Side-chain replacements in an antibody Fv against a MoaD/ThiS family protein

The target, a MoaD/ThiS family protein from unclassified Methanosarcinaceae (possibly one domain of it): MKITILAYGRLREYFPEKTETAFSENTDLKEILRQFSLENDDGGSLLFDCSGHLRRNIIVQVNKKRIVCDSAASFFPKDGDEIILYPPVSGG

The starting Fv, with heavy and light chains each numbered sequentially: VH: QVQLVQSGAEVKKPGSSVKVSCRASGGTFSESTISWVRQAPGQGLEWMGGIILIIGLIHYAQKFQGRVTITADASTSTAYMELSSLRSEDTAVYYCAREEYKYDSDSDPYLSIIVYWGQGTLVTVSS VL: AIRMTQSPSSVSASVGDRVTITCRASQSIDSLLAWYQQKPGKAPKLLIYSASRLQSGVPSRFSGSGSGTDFTLTISSLQPEDFATYYCQQFLEIEYTFGPGTKVDIK

Here is the predicted structure of the unmutated complex.
Amino acid sequence: MKITILAYGRLREYFPEKTETAFSENTDLKEILRQFSLENDDGGSLLFDCSGHLRRNIIVQVNKKRIVCDSAASFFPKDGDEIILYPPVSGG
Amino acid sequence: QVQLVQSGAEVKKPGSSVKVSCRASGGTFSESTISWVRQAPGQGLEWMGGIILIIGLIHYAQKFQGRVTITADASTSTAYMELSSLRSEDTAVYYCAREEYKYDSDSDPYLSIIVYWGQGTLVTVSS
Amino acid sequence: AIRMTQSPSSVSASVGDRVTITCRASQSIDSLLAWYQQKPGKAPKLLIYSASRLQSGVPSRFSGSGSGTDFTLTISSLQPEDFATYYCQQFLEIEYTFGPGTKVDIK
Repeated sequence: MKITILAYGRLREYFPEKTETAFSENTDLKEILRQFSLENDDGGSLLFDCSGHLRRNIIVQVNKKRIVCDSAASFFPKDGDEIILYPPVSGG
Repeated sequence: QVQLVQSGAEVKKPGSSVKVSCRASGGTFSESTISWVRQAPGQGLEWMGGIILIIGLIHYAQKFQGRVTITADASTSTAYMELSSLRSEDTAVYYCAREEYKYDSDSDPYLSIIVYWGQGTLVTVSS
Repeated sequence: AIRMTQSPSSVSASVGDRVTITCRASQSIDSLLAWYQQKPGKAPKLLIYSASRLQSGVPSRFSGSGSGTDFTLTISSLQPEDFATYYCQQFLEIEYTFGPGTKVDIK
């Protein structure tokens, strides 16, 4: 499946504004974001803590739906989905 | 404290447009999320769209796509909603509203929900 | 868009009564539900967020419960100032939708 990841805010210091890539069918959102985070070590630390948990202060939207961090591992994007990532405020 | 002050009531003819302003104070405007919600007389609340200013992203309700335009002016801390091709069923009170991030502890995810409301702007569409 | 319904559409109750209002979503919204109070001629006021969290400054007689598709707002002991219309709202989707409202009249 082809997925588009749109990074906003401070994430643009480390990641492209738009990333288009392919994933196996049935890859969950947390795994997609984990693989994305590996493209830049410093940027990846804004998405995941040292224990491998998705940080709770990153806002994730898929197809105009809010995905809370605890639900990311149980959410399965579909072909052509757009994932929007941004922190809510700097320092927050 | 956060306050939202809207422009005054308007009377409009069918087929025209209306632009309602919403001036924000008591917060950082560039970090706010502003929604527009309307309420026809005796009816419920209807979300029209919103702007996430920190990332410059605008969303519209499907019902209003093509008729509503949401803009903002950071220099005046003011958001705007323009509704075109007015009909009599567009007669309503139009609210601007600002979201606030909520969390109870370091372990809770950030949530963004509507907390602050403007006083409302009555728009009457009549021939 | 996710459709929201509410029940009852109106209720008349006496001061001191327990009032229960229900809200149903057309699909699961997890706990991403808010409750608002609106008095005539006024803007809505947030009461409950995340289905069960009480907004700062809201009296403890208000409580919320539920998850998935079925949600409840409870007023444990109705007061004269609780005369208002109550709306639920889902915030899972960016296109917010509100319930049709429940009008609470004080006898």

None of these antibodies was made or assayed; every structure and binding effect is a prediction.

Round 1. With light D30Y+L92T, predicted affinity fell sharply from that of the starting design, the first reference. In CDR-L1, Y30 packed on target S71, which the aspartate had only grazed. In CDR-L3, T92 kept the backbone hydrogen bond with target R66 and added packing on K65. These contacts did not explain the drop.

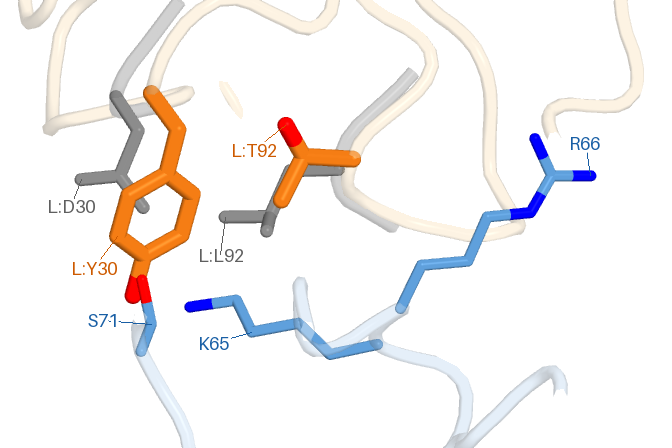
Light D30Y+L92T near target K65, R66 and S71, with old side chains gray, new ones orange and target residues blue. Only one of the repeated predictions is pictured each time, with dashes for its possible hydrogen bonds; the text goes by what most predictions agree on, which may be fewer bonds.

Round 2. Heavy D108Q+P109E with light L32W+I94T made binding far less likely, by the model. No reliable pose emerged. In the reference, heavy P109 lay against target V68, and light I94 against target Q61, K64 and R66. Making both more polar may have weakened that packing, though any of the four replacements could have contributed.

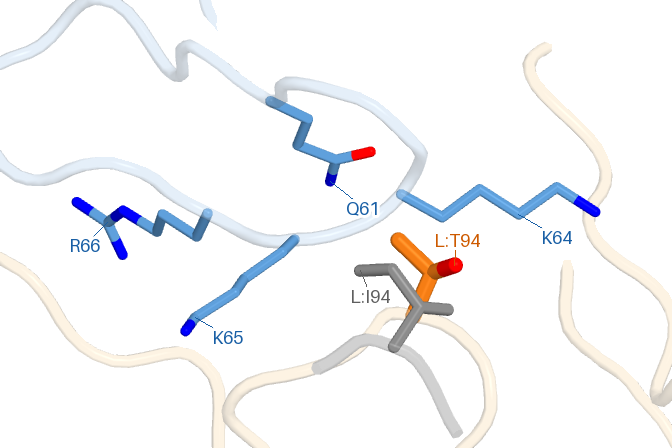
Light I94T beside target Q61, K64, K65 and R66.

Round 3. Predicted affinity dropped steeply with heavy I55T+Y101L and light D30L+Y96R. The model could not place this variant with confidence. Heavy I55 had packed on target Y8 and Y86, heavy Y101 on target I59 and P88, and light Y96 had hydrogen-bonded to target R66. An arginine facing that arginine was one plausible liability.

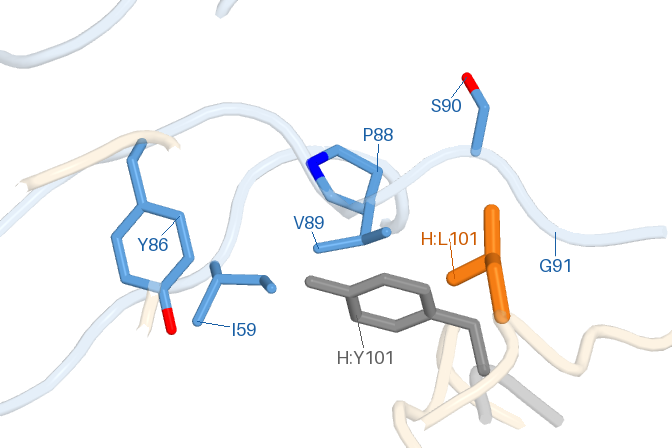
Heavy Y101L near target I59, Y86, P88 and V89.

Round 4. Heavy Y101L+S112R, both in CDR-H3, lowered predicted affinity. L101 still touched target P88 but lost I59. R112 packed on that isoleucine, whereas the serine had only brushed target R66, and heavy E31 gained a hydrogen bond to the backbone of target S90. These gains perhaps could not make up for a ring spanning two nonpolar residues.

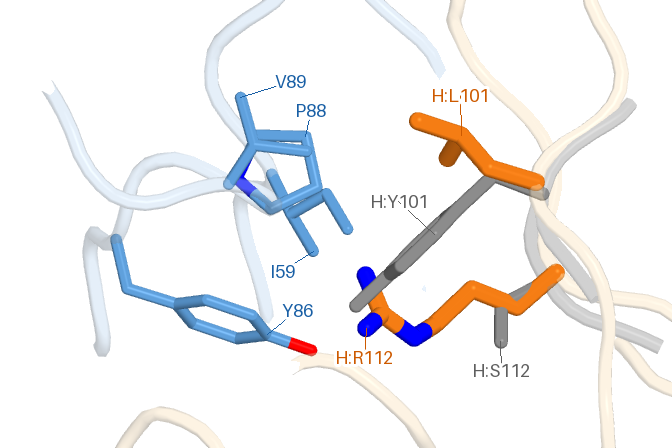
Heavy Y101L+S112R with target I59, Y86, P88 and V89.

Round 5. With heavy L57K+E100D+Y101W and light I94F, predicted affinity rose, and the variant became the reference. The pose shifted. In CDR-H2, heavy K57 formed a salt bridge with target E82 and packed on I84, which the leucine had hardly reached. Heavy W101 kept target I59 and P88, added R66 and V89, and made a backbone hydrogen bond with V89. Heavy D100 only skimmed that valine. Light F94 retained target K64 and R66 but lost Q61, while heavy Y110 lost target N57 and P88. The charge pair and the broader ring were likely contributors, although neither was tested alone.

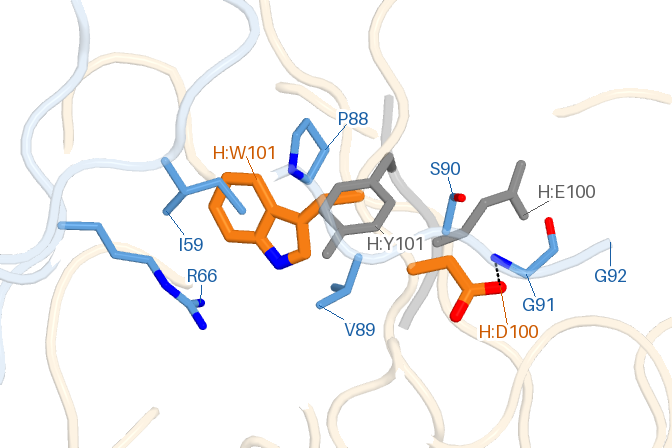
Heavy Y101W+E100D near target I59, R66, P88 and V89.

Round 6. The model rated heavy S32N+P109L much less likely to bind. N32, in CDR-H1, lost the serine's faint contact with target V89. L109 kept target R56 and added V68, but the pose moved and light D30 lost its own packing on V68. Proline restricts the backbone, so its removal may have loosened CDR-H3.

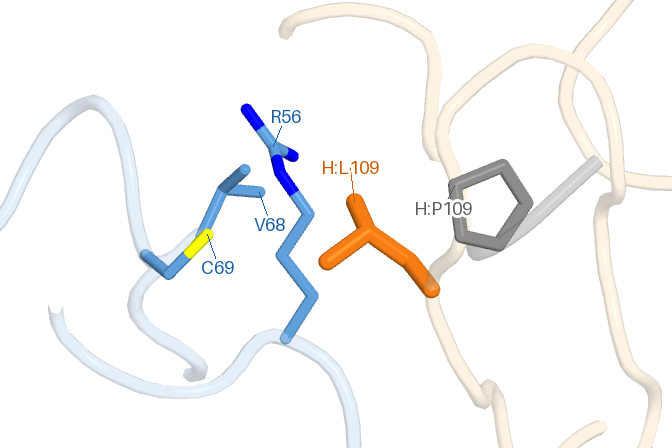
Heavy P109L near target R56, V68 and C69, with the old binder laid onto the new pose.

Round 7. Heavy E99A+W101F with light D30N+F94D brought a large fall in predicted affinity. No dependable pose remained. Heavy E99 had formed a salt bridge with target R66, and both heavy W101 and light F94 had packed on that arginine. Changing three of its partners at once probably undermined the site.

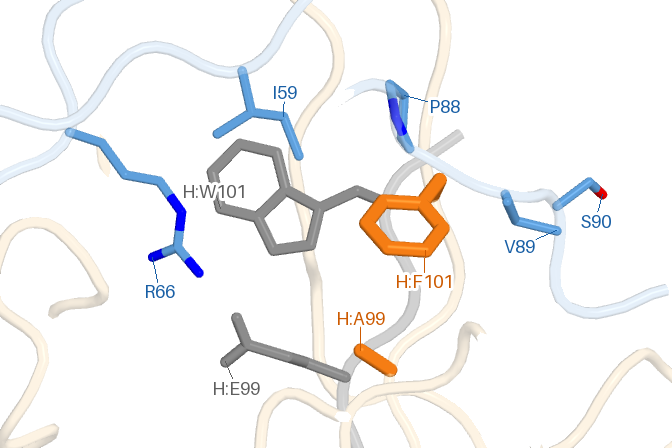
Heavy W101F+E99A near target I59, R66, P88 and V89.

Round 8. For heavy D100L+Y103F with light D30Y+Y96I, predicted affinity fell a long way. Light I96 could not make the tyrosine's hydrogen bond to target R66, and heavy F103 lost packing on target N57. Heavy L100 scarcely touched the target, while light Y30 lay on target V68 as the aspartate had. The two missing tyrosine hydroxyls were possible causes.

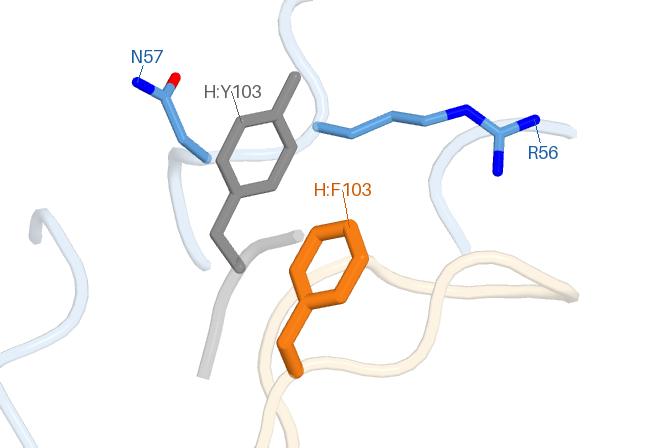
Heavy Y103F beside target R56 and N57.

Round 9. Heavy K102Y+Y110F raised predicted affinity and gave a new reference. The contacts offered little explanation. Y102 only brushed target P88 and V89, much as the lysine had brushed V89 and G92, and F110 lost steady packing on target R56. Removing a positive charge near a target surface rich in lysine and arginine may have helped.

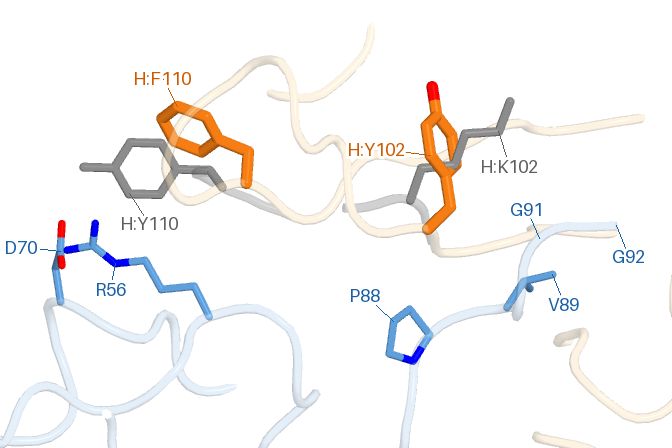
Heavy Y110F+K102Y with target R56, D70, P88 and V89.

Round 10. Heavy I55L+L111V left predicted affinity about level, and the reference stayed. L55 covered target Y8, I84 and Y86 just as isoleucine had, suggesting that either aliphatic shape suited this patch. The shorter V111 lost target P88 and only grazed R56, while light D30 gained a hydrogen bond to target S71.

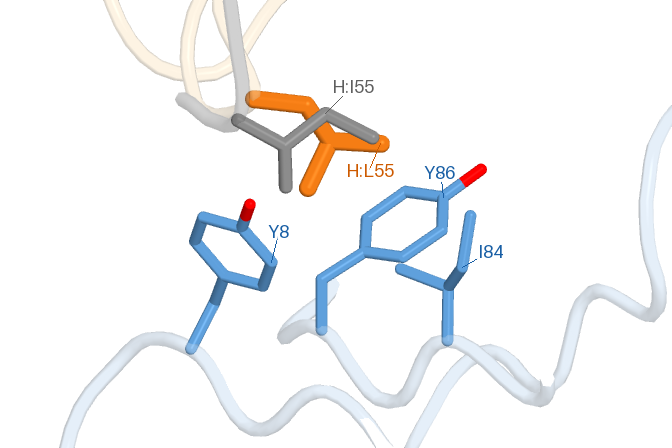
Heavy I55L against target Y8, I84 and Y86.

Round 11. Binding became far less likely, by the model, with heavy P109T and light F91G. T109 gained a hydrogen bond to target R56, but G91 lost the backbone hydrogen bond to target R66, and heavy E31 lost its bonds to target S90. Glycine retains the backbone atoms, so the phenyl ring may have been holding CDR-L3 in position. Losing the proline could also have mattered.

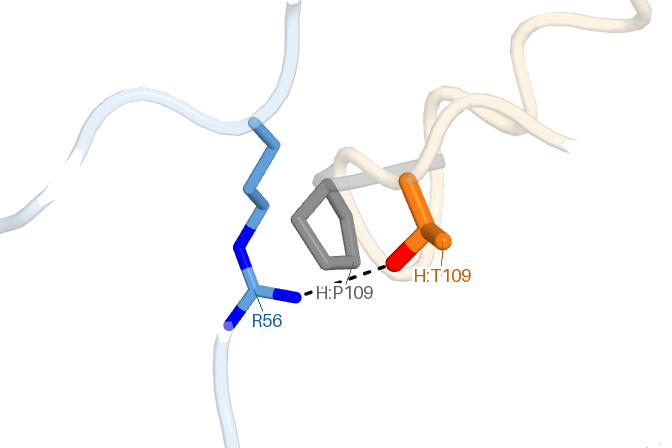
Heavy P109T beside target R56.

Round 12. Heavy W101Y with light F94D cut predicted affinity sharply. Y101 kept target I59 and the backbone bond with V89, but no longer packed on R66. D94 traded packing on that arginine for a salt bridge. The new charge pair apparently could not substitute for two rings lying against it.

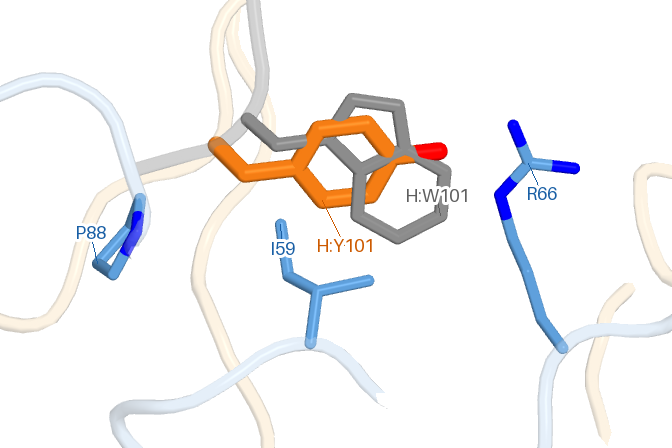
Heavy W101Y with target I59, R66 and P88.

Round 13. Predicted affinity fell with heavy L111F and light D30E. F111 lost the leucine's packing on target P88, and E30 only skimmed target V68, where the aspartate had packed. The pose shifted, and heavy W101 lost both target R66 and its backbone bond with V89. The bulkier F111 may have disturbed the seating of CDR-H3.

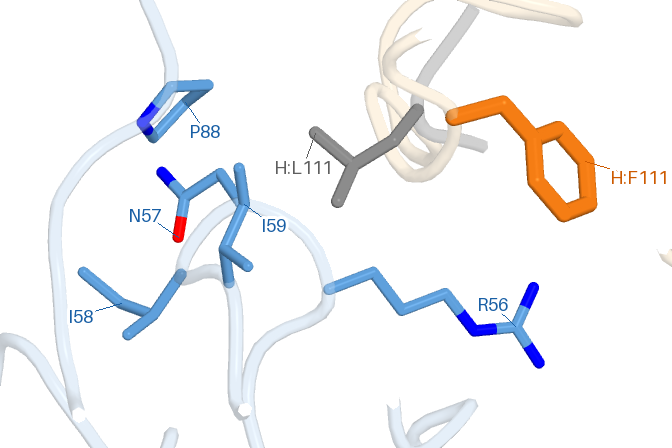
Heavy L111F near target R56, N57, I59 and P88.

Round 14. Light D30Y+L92T, the pair from round 1, increased predicted affinity and produced the next reference. Y30 now spread across target I67, V68 and S71, where the aspartate had packed only on V68. T92 preserved the leucine's contacts with target K65 and R66. In round 1 the tyrosine had reached only S71, so the intervening replacements and change of pose had probably brought a nonpolar surface within its reach.

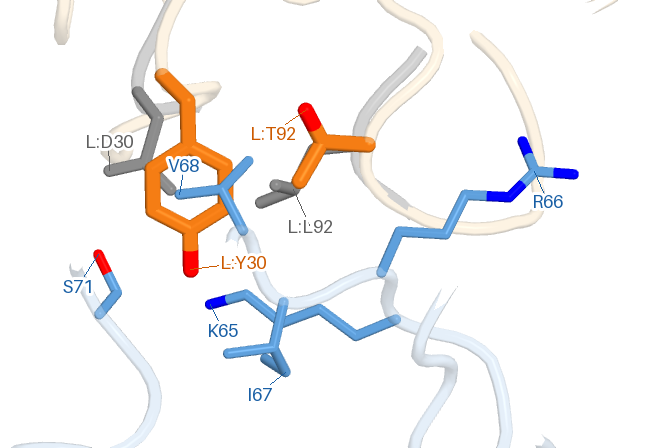
Light D30Y+L92T with target K65, R66, I67, V68 and S71.

Round 15. Heavy T33L+I54L with light L32Q+E93N was far less likely to bind, by the model. The pose was too uncertain to read. Heavy I54 had packed on target Y86 and P87, and light E93 on target K64 and K65, while heavy T33 and light L32 had bordered target R66. Removing an acid beside two lysines, or crowding the arginine, might have been responsible.

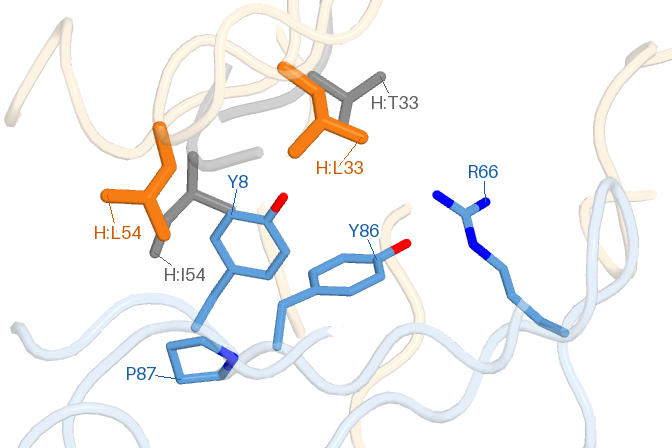
Heavy I54L+T33L near target Y8, R66, Y86 and P87, with the variant laid onto the earlier design's pose.

Round 16. A steep fall in predicted affinity followed heavy F110Y with light F94D. Y110 packed on target R56 as phenylalanine had. D94 gained a hydrogen bond to target Q61 but stopped packing on R66, and two salt bridges vanished: heavy E99 to target R66 and heavy K57 to target E82. Together with rounds 7 and 12, this cast suspicion on aspartate at light 94, although it never appeared alone.

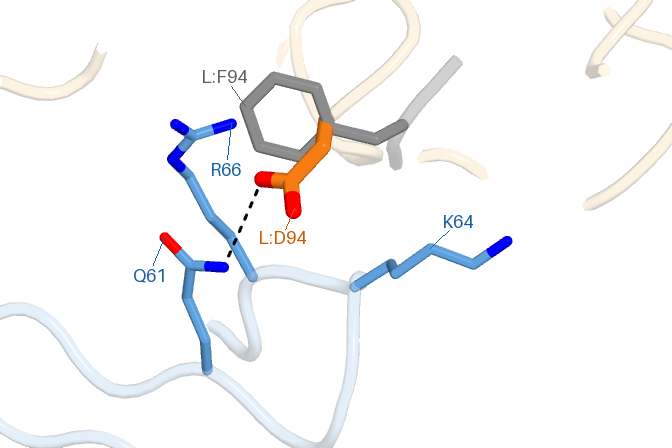
Light F94D with target Q61, K64 and R66.

Round 17. Heavy Y102F with light F91Y greatly reduced predicted affinity. F102 lost packing on target V89, and Y91 lost the backbone hydrogen bond to target R66. The pose moved, also parting heavy E31 from target S90. As in round 11, the side chain at light 91 may have governed how its backbone met the target.

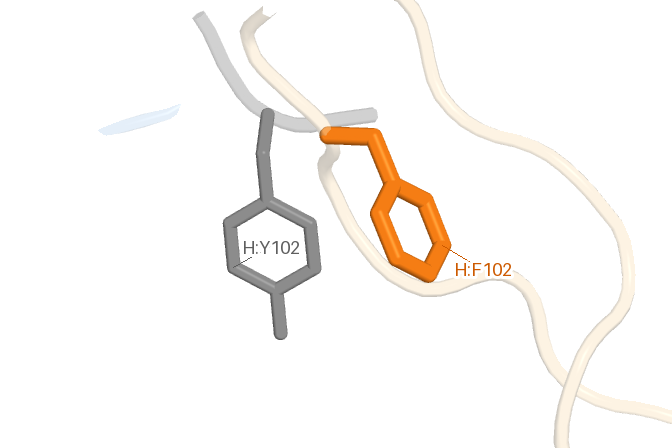
Heavy Y102F, with the old binder laid onto the new pose and no target residue close enough to draw.

Round 18. With heavy I58K+W101Y, the model judged binding much less likely. Heavy position 58 made no lasting contact as either residue. Y101 packed on target I59 and V89 but lost R66, P88 and the backbone bond with V89. Heavy Y102, heavy L111 and light Y30 also shed contacts. The smaller ring seemed the likelier cause, though an indirect effect of the lysine remained possible.

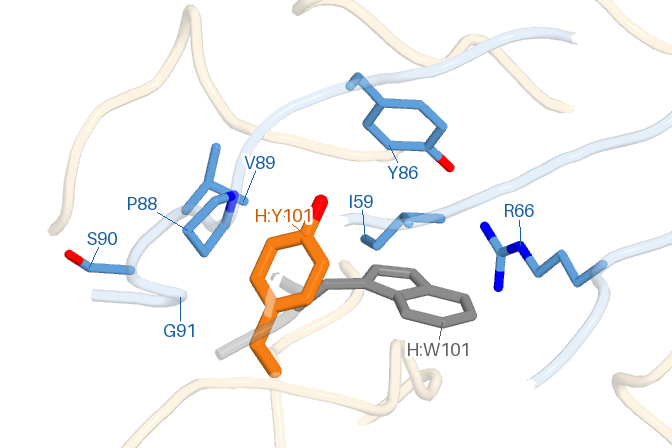
Heavy W101Y near target I59, R66, P88 and V89.

The best design was the round 14 reference, which carried heavy L57K+E100D+Y101W+K102Y+Y110F and light D30Y+L92T+I94F. Its modelled interface was confident, and its predicted affinity was far above that of the start.

Its sequence: VH: QVQLVQSGAEVKKPGSSVKVSCRASGGTFSESTISWVRQAPGQGLEWMGGIILIIGKIHYAQKFQGRVTITADASTSTAYMELSSLRSEDTAVYYCAREDWYYDSDSDPFLSIIVYWGQGTLVTVSS VL: AIRMTQSPSSVSASVGDRVTITCRASQSIYSLLAWYQQKPGKAPKLLIYSASRLQSGVPSRFSGSGSGTDFTLTISSLQPEDFATYYCQQFTEFEYTFGPGTKVDIK

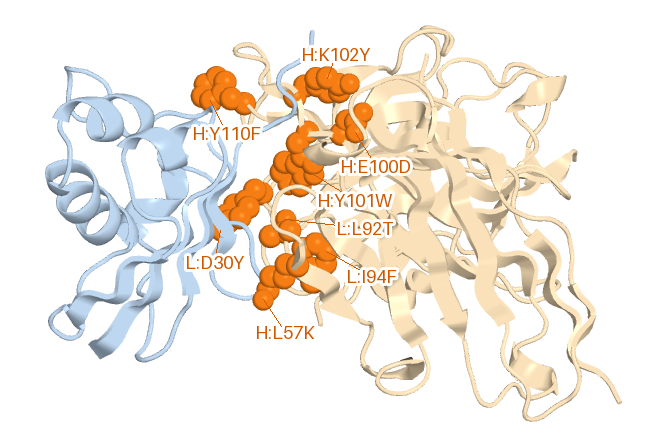
The final complex, with the target pale blue, the binder pale orange and side chains that differ from the start as orange spheres.

The predictions favored a binder that enclosed target R66, with an acid at heavy 99, a tyrosine hydroxyl at light 96, and large rings at heavy 101 and light 94. Tryptophan at heavy 101 also reached target I59, P88 and V89. The backbone of light 91, 92 and 94 hydrogen-bonded to target R66 and K64, with phenylalanine preferred at light 91.

Around that center, the model favored aliphatic side chains at heavy 52, 54 and 55 over the patch around target Y86, with isoleucine or leucine acceptable at 55. It also favored lysine at heavy 57 opposite target E82, tyrosine at heavy 102 by target V89, and tyrosine at light 30 when it could reach both target I67 and V68.

Replacements came in groups, so each preference was an inference. The patterns to avoid, by these predictions, were smaller side chains at heavy 101, small polar ones at light 94, and loss of heavy P109, light F91 or light Y96. A new hydrogen bond or salt bridge generally did not rescue a variant that had given up its hold on target R66.